Nanobody variants against Opiinae odorant binding protein 14

The target is odorant binding protein 14 from Opiinae: MVKYMLNAVVLFCLMGYLSAGEIPQEFKEVAGDIPKSCIAETGVTVDLIERARTGDLAEDGNLKCYLKCIMVNLGMISEKGLNFEKMIEMVQADMKDLAKQLSTTCKDIKPNAEGDQCQLAFDFMKCFYKGFPNDFFVL

The starting nanobody, numbered sequentially along its chain, is: QLQLVESGGGLVQAGGSLRLSCTASGSSFGMGWFRQGPGKEREFVAYIYDATGKTYYADSVKGRFTISRDNAKNTLYLQMNSLKSEDTAVYYCAAAYLGRDLTPVWGKGTRVTVSS

A model of the two together, with the target as the first chain:
Amino acid sequence: MVKYMLNAVVLFCLMGYLSAGEIPQEFKEVAGDIPKSCIAETGVTVDLIERARTGDLAEDGNLKCYLKCIMVNLGMISEKGLNFEKMIEMVQADMKDLAKQLSTTCKDIKPNAEGDQCQLAFDFMKCFYKGFPNDFFVL
Amino acid sequence: QLQLVESGGGLVQAGGSLRLSCTASGSSFGMGWFRQGPGKEREFVAYIYDATGKTYYADSVKGRFTISRDNAKNTLYLQMNSLKSEDTAVYYCAAAYLGRDLTPVWGKGTRVTVSS
């Protein structure tokens, strides 16, 4: 009994891991392939994105600008910085509590004096991972 | 949670025009139109990103259809001009949201019939 339940849990986690690490085809058909577009725009390596998904956020300029490209396309970054109201509005019910907690925990993440939005996105993702490592994800 | 309500479908003569609307009960980061003709698979028609306003069209509708969005009303439009019999389909609105499974939200559809 326990052996079969452990095997089912491992298989289910692997399926969830793969789903969390890839954009489903139906989502791409509706929303476009934002990650593919942002890879092309920034030149970030897929290896650095995959490492970022595990919480390994390398201090790489292309990775930082990839994260910014994603967040701009989702409407999460505007000329004023992070848009937590949009972030809460654009997620489905199963993520509403997480988005609200992010808006409280990470509310003080601001653009630097140069207005570097790539660094802004990176700082937000570091805050996200530190605050909520079990809920953390990267597109 | 979120609901998408399409309207504006109906019967129209070939060469005519029709405007579809889709009202969302909340904001998304992007919305699009899909259609399913008789005996066919559902196919992409047009998409618009909410934040950038960038648009994409299927080759079969380029130059005839125009997608637009009124952000104040949370309403997506599809202006369909120069309609052909092959445009006969149920048209579905879809919205992209972030969730655990990244599943889009779909409307129930509105029927468009183009007669000769």

All structures and binding changes here are computed predictions, not experimental observations.

1. With P104L, the complex is predicted to be far tighter than with the starting binder. Pro104 rests against the target helix at Glu26, Phe27 and Val30, whereas leucine keeps Phe27 and reaches Ile23 in the preceding loop, probably a better fit for a nonpolar side chain. Binder Phe44 also picks up target Phe27, while Lys54 gains a salt bridge and Tyr56 a hydrogen bond to target Asp33. This becomes the working design.

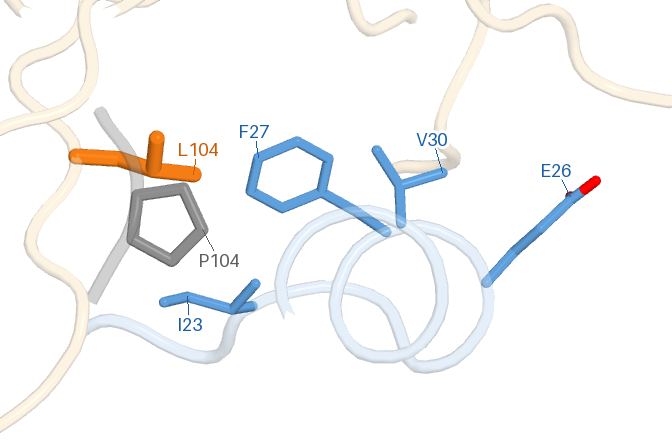
P104L, with the old side chain in gray, the new one in orange, and target Ile23, Glu26, Phe27 and Val30 in blue. In every panel, a dashed line is a polar contact in that particular model; the text counts only contacts that most of the models share.

2. The Y47Q+L104W variant is expected to bind far less tightly than the working design. Binder Tyr47 covers target Phe27 and Val30, and Leu104 sits on target Ile23 and Phe27. The variant cannot be placed reliably, so we have no new contacts to inspect. Glutamine may cover this patch poorly, or tryptophan may crowd it.

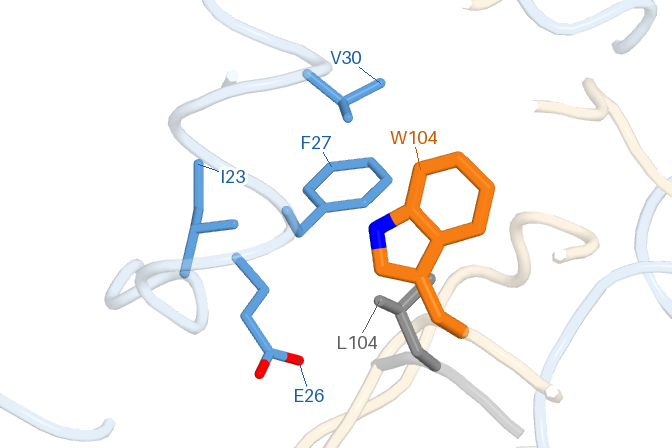
L104W beside target Ile23, Glu26, Phe27 and Val30.

3. With D50R+D101G, predicted binding suffers badly. Binder Asp50 forms a salt bridge with target Lys86, while Asp101 only grazes target Gln92. No dependable structure emerges. Arginine facing a lysine is the obvious suspect, though glycine could also loosen the binder's loop.

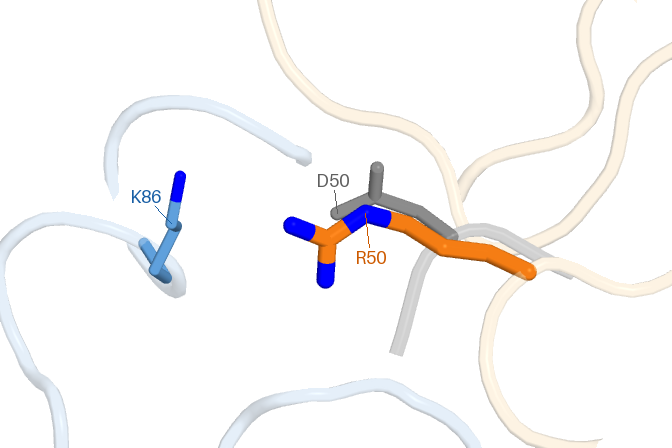
D50R and target Lys86.

4. The computed effect of Y49L on binding is about neutral. Binder Tyr49 leans on target Ile34 and hydrogen-bonds to the backbone of target Val30. Leucine keeps only the Ile34 contact, which suggests the hydrogen bond is dispensable. The working design retains tyrosine.

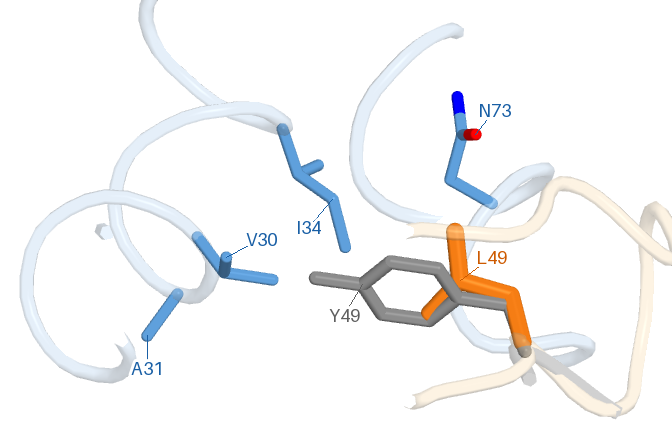
Y49L among target Val30, Ala31, Ile34 and Asn73.

5. The binder bearing Y49L+L104M is predicted to form a looser complex than the working design. Leu49 again touches target Ile34, but Met104 holds target Phe27 without reaching Ile23. Binder Phe44 leaves target Phe27 and both polar links to target Asp33 go, despite new packing by binder Leu102 and Trp106. Since Y49L alone is about neutral, methionine is the likely cause, perhaps because it lacks leucine's branched shape.

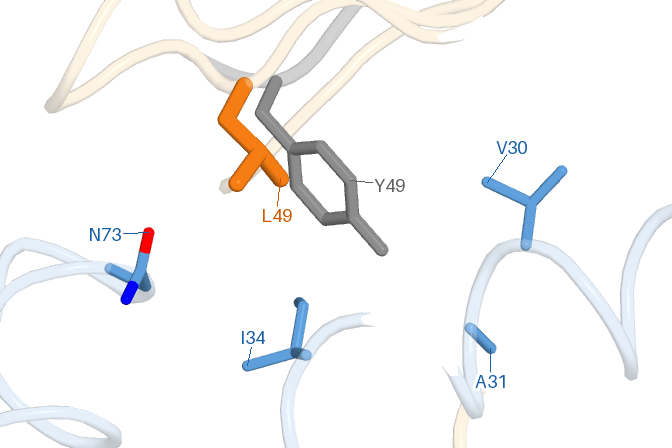
Y49L with target Val30, Ala31, Ile34 and Asn73.

6. The A96L+R100P variant is modelled as binding less tightly. Both binder positions go from glancing contact to real packing, Leu96 on target Phe27 and Pro100 on target Met95. However, binder Leu102 shifts from target Ile23 and Phe27 to Ala31, and Leu104 also loses target Ile23. The new packing may come at the expense of the old, though I cannot assign that to either mutation.

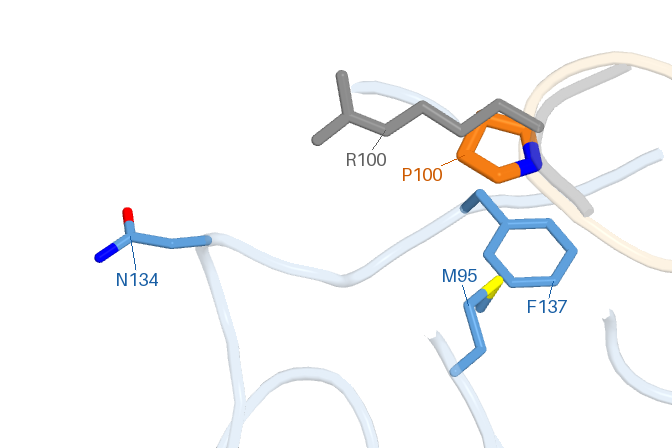
R100P near target Met95, Asn134 and Phe137.

7. With D50Y+L102Y, predicted binding weakens. Binder Tyr50 replaces the salt bridge to target Lys86 with a hydrogen bond and lies against Lys86 and Met90. Binder Tyr102 leaves target Ile23 and Phe27 for Ala31, hydrogen-bonding to its backbone, and binder Phe29 loses target Met90. The new hydrogen bonds apparently do not repay the lost charge pair and packing.

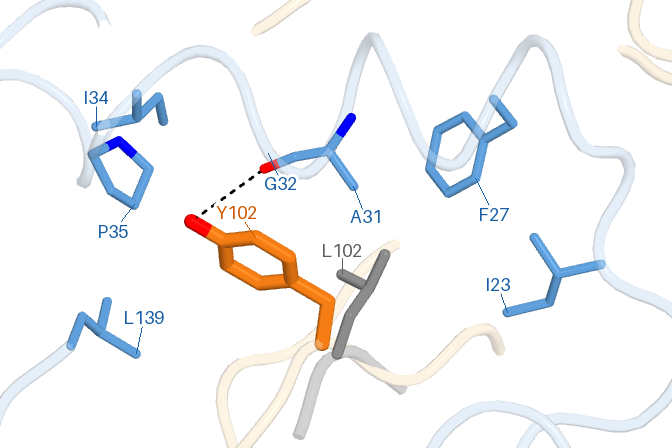
L102Y with nearby target residues, including Ile23, Phe27, Ala31 and Ile34.

8. The expected effect of S28D+L104P on binding is strongly unfavorable. Binder Ser28 makes a backbone hydrogen bond with target Lys86, and with no trustworthy placement for the variant, I cannot say whether aspartate keeps it. Proline reverses the mutation from the first design and removes the leucine on target Ile23 and Phe27, which could be explanation enough.

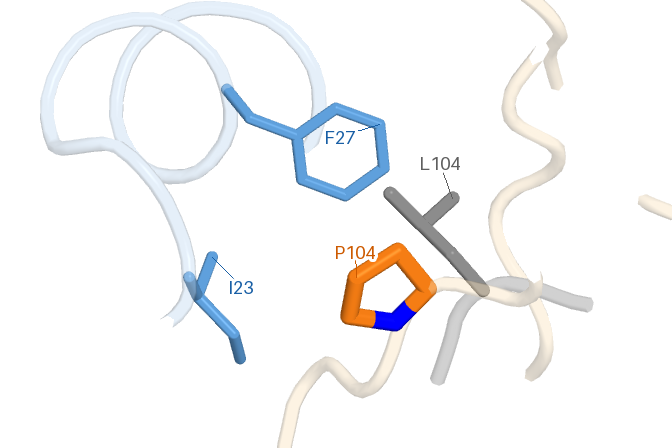
L104P next to target Ile23 and Phe27.

9. The complex carrying Y56L+Y97F is predicted to be looser than that of the working design. Binder Phe97 keeps tyrosine's contacts with target Met90, Val91 and Gln92. Binder Leu56 still touches target Asp33, but cannot hydrogen-bond to it and no longer covers target Val30. The contacts point toward position 56, although this pair alone does not settle it.

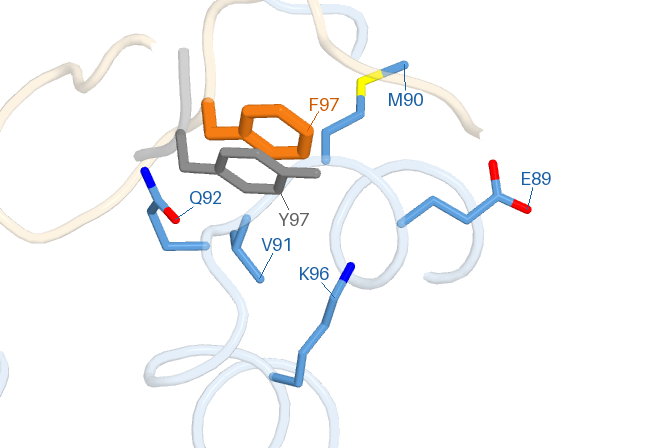
Y97F against target Glu89, Met90, Val91, Gln92 and Lys96.

10. The L98V+L104V variant is expected to bind much less tightly. Binder Leu98 pairs its backbone with those of target Met90 and Gln92 and sets its side chain among target Val91, Phe137 and Leu139. Valine is shorter and may fall short there, or of target Ile23 and Phe27 at position 104. That remains conjecture, as the variant has no convincing binding mode.

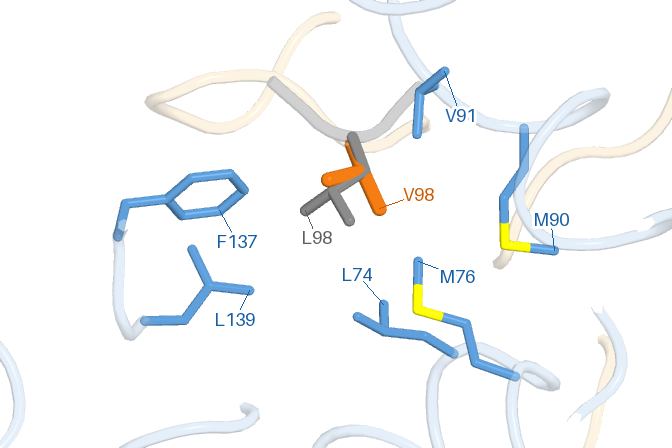
L98V amid target Leu74, Met76, Met90, Val91, Phe137 and Leu139.

11. With S27D+Y47M, computed binding drops sharply. Binder Ser27 hydrogen-bonds to target Glu89, and aspartate instead puts two negative charges side by side. Binder Met47 keeps target Val30 but loses Phe27. Binder Phe34 and Phe44 also lose packing, and Lys54 its salt bridge. Repulsion and thinner packing plausibly outweigh a new salt bridge from binder Arg100 to target Asp135.

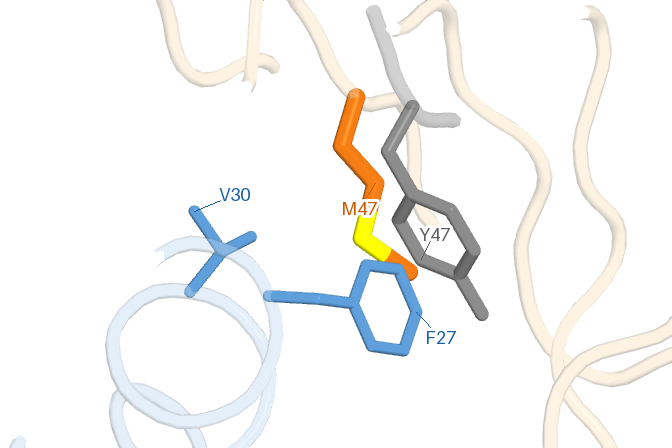
Y47M alongside target Phe27 and Val30.

12. The predicted effect of D50G+L104N on binding is very unfavorable. Glycine removes the binder's charge partner for target Lys86, and asparagine puts a polar amide where leucine meets target Ile23 and Phe27. Either could be costly, but the modelled complex is too uncertain to show what replaces those contacts.

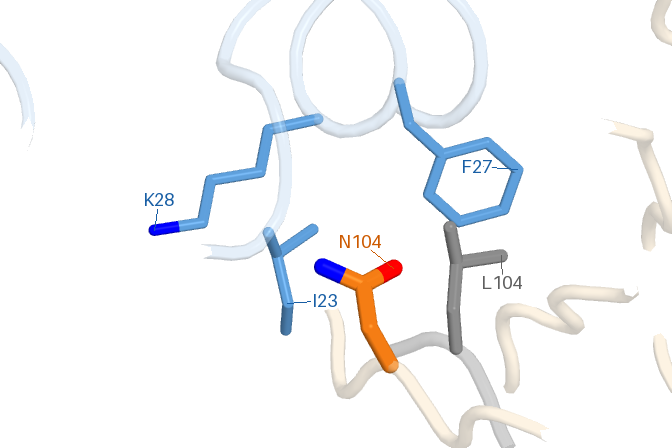
L104N near target Ile23, Phe27 and Lys28.

13. The binder bearing F29V+A96M is predicted to form a tighter complex than the working design. Val29 touches target Leu74 and Met90 just as phenylalanine does, and Met96 has no persistent partner where alanine brushes target Met90. These contacts do not explain the gain. It may be indirect, since binder Tyr49 and Arg100 gain hydrogen bonds to the target backbone at Ala31 and Asp135, and binder Asp59 no longer sits close to the like charge of target Glu26. Both mutations join the working design.

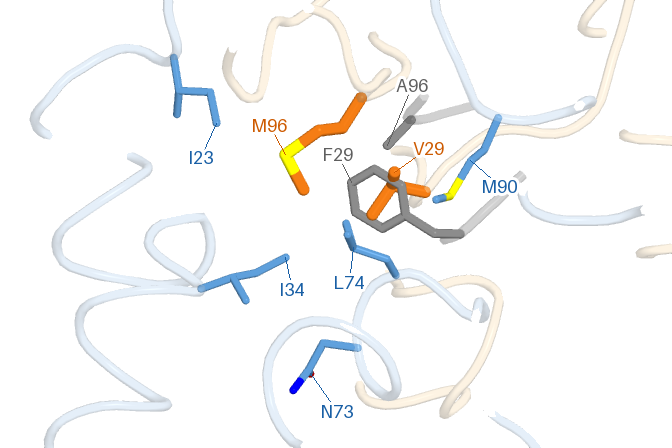
F29V+A96M with target Ile23, Ile34, Asn73, Leu74 and Met90.

14. The Y49Q+L102F variant is expected to bind more tightly than the working design. Binder Gln49 stays on target Ile34 but gives up the hydrogen bond to the Ala31 backbone. Binder Phe102 trades target Ile23 and Ile34 for Ala31, Leu74 and Leu139, while Met96 now reaches target Ala31 and Ser27 target Lys86. The ring may help by spanning nonpolar residues from separate target segments, though neither mutation is tested alone. Both are carried forward.

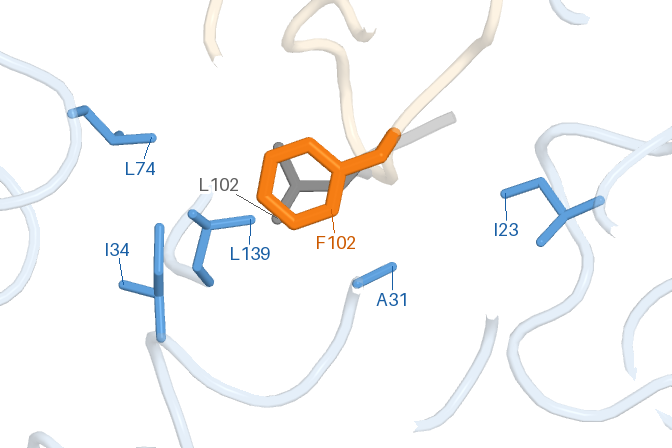
L102F among target Ile23, Ala31, Ile34, Leu74 and Leu139.

15. With Y56K+R100Q, modelled binding suffers. Binder Lys56 keeps target Val30 and finds a salt bridge to Glu29, but abandons Asp33. Binder Gln100 stays against target Phe137 without arginine's hydrogen bonds to the backbone of Asn134 and Phe136. The salt bridges from binder Asp50 and Lys54 also disappear, so the new charge pair seems a poor exchange.

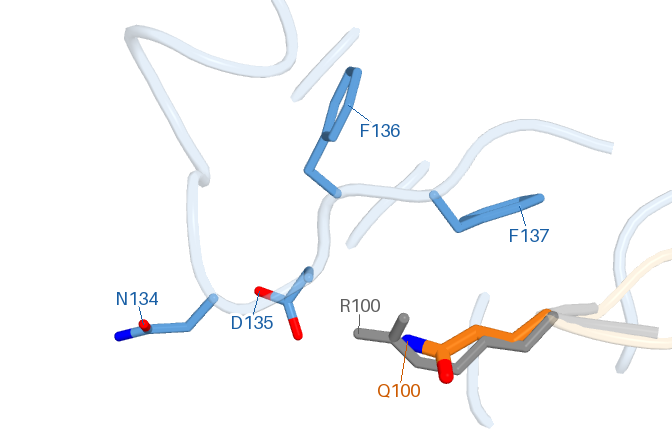
R100Q beside target Asn134, Asp135, Phe136 and Phe137.

16. The predicted effect of Y97F alone on binding is essentially nil. Either ring lies on target Met90, Val91 and Gln92, so the hydroxyl appears to add little, and some lost packing at binder Ser27 and Met96 has no evident cost. This also supports blaming Y56L in the ninth design, albeit on a different background. Tyr97 stays.

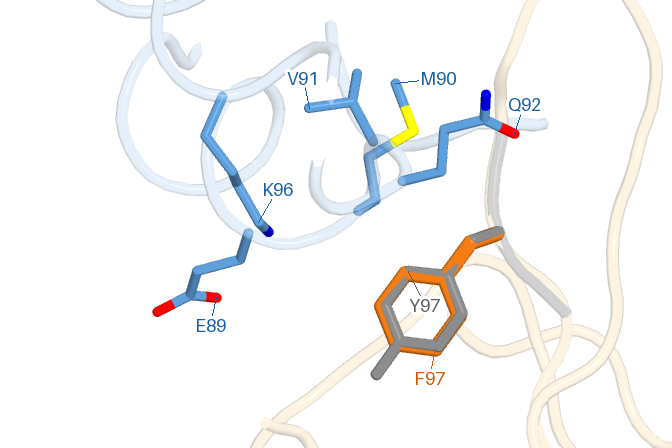
Y97F with target Glu89, Met90, Val91, Gln92 and Lys96.

17. With Q49I+L98Q, the complex is predicted to be far looser, and its geometry cannot be assigned with confidence. Binder position 49, on target Ile34, has accommodated tyrosine, leucine and glutamine. I therefore suspect Gln98, which brings a polar group to leucine's site among target Val91, Phe137 and Leu139, though isoleucine may contribute.

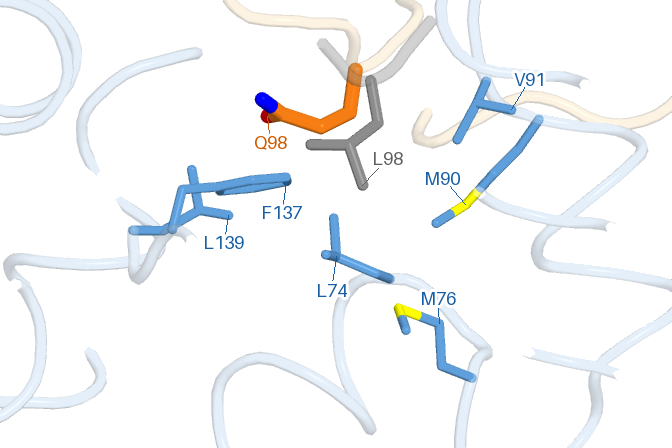
L98Q amid target Leu74, Met76, Met90, Val91, Phe137 and Leu139.

The best design overall is the fourteenth, which carries F29V+Y49Q+A96M+L102F+P104L. It is predicted to bind far better than the start, with a confidently modelled interface.

Its sequence is: QLQLVESGGGLVQAGGSLRLSCTASGSSVGMGWFRQGPGKEREFVAYIQDATGKTYYADSVKGRFTISRDNAKNTLYLQMNSLKSEDTAVYYCAAMYLGRDFTLVWGKGTRVTVSS

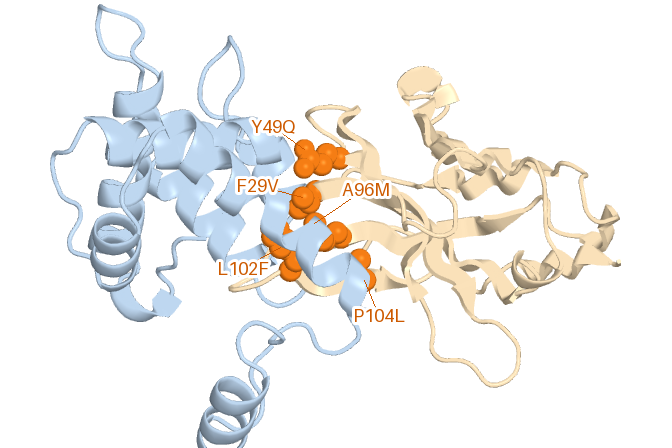
The whole final complex, with the target in pale blue, the binder in pale orange and the side chains that differ from the start as orange spheres.

For this target, the predictions favor good nonpolar coverage of two regions. Around target Phe27, that means binder Leu104, the best-supported single choice, together with the aromatic Phe34, Phe44 and Tyr47. Across target Leu74, Met90, Val91, Phe137 and Leu139, it means binder Leu98 with its backbone hydrogen bonds, and tyrosine or phenylalanine at 97. Binder Val29 with Met96, and Phe102 with Gln49, are favored as pairs, and position 49 appears fairly tolerant.

The favored designs also keep the surrounding polar contacts: binder Asp50 with target Lys86, binder Lys54 and Tyr56 with target Asp33, binder Ser27 with target Glu89, and binder Arg100 with the target's C-terminal backbone. The predictions argue against replacing Leu104, shortening Leu98 or making it polar, removing the rings at binder positions 47 and 56, and placing like charges opposite target Lys86 or Glu89. Most of these cautions rest on paired mutations, so the blame on any one residue is an inference.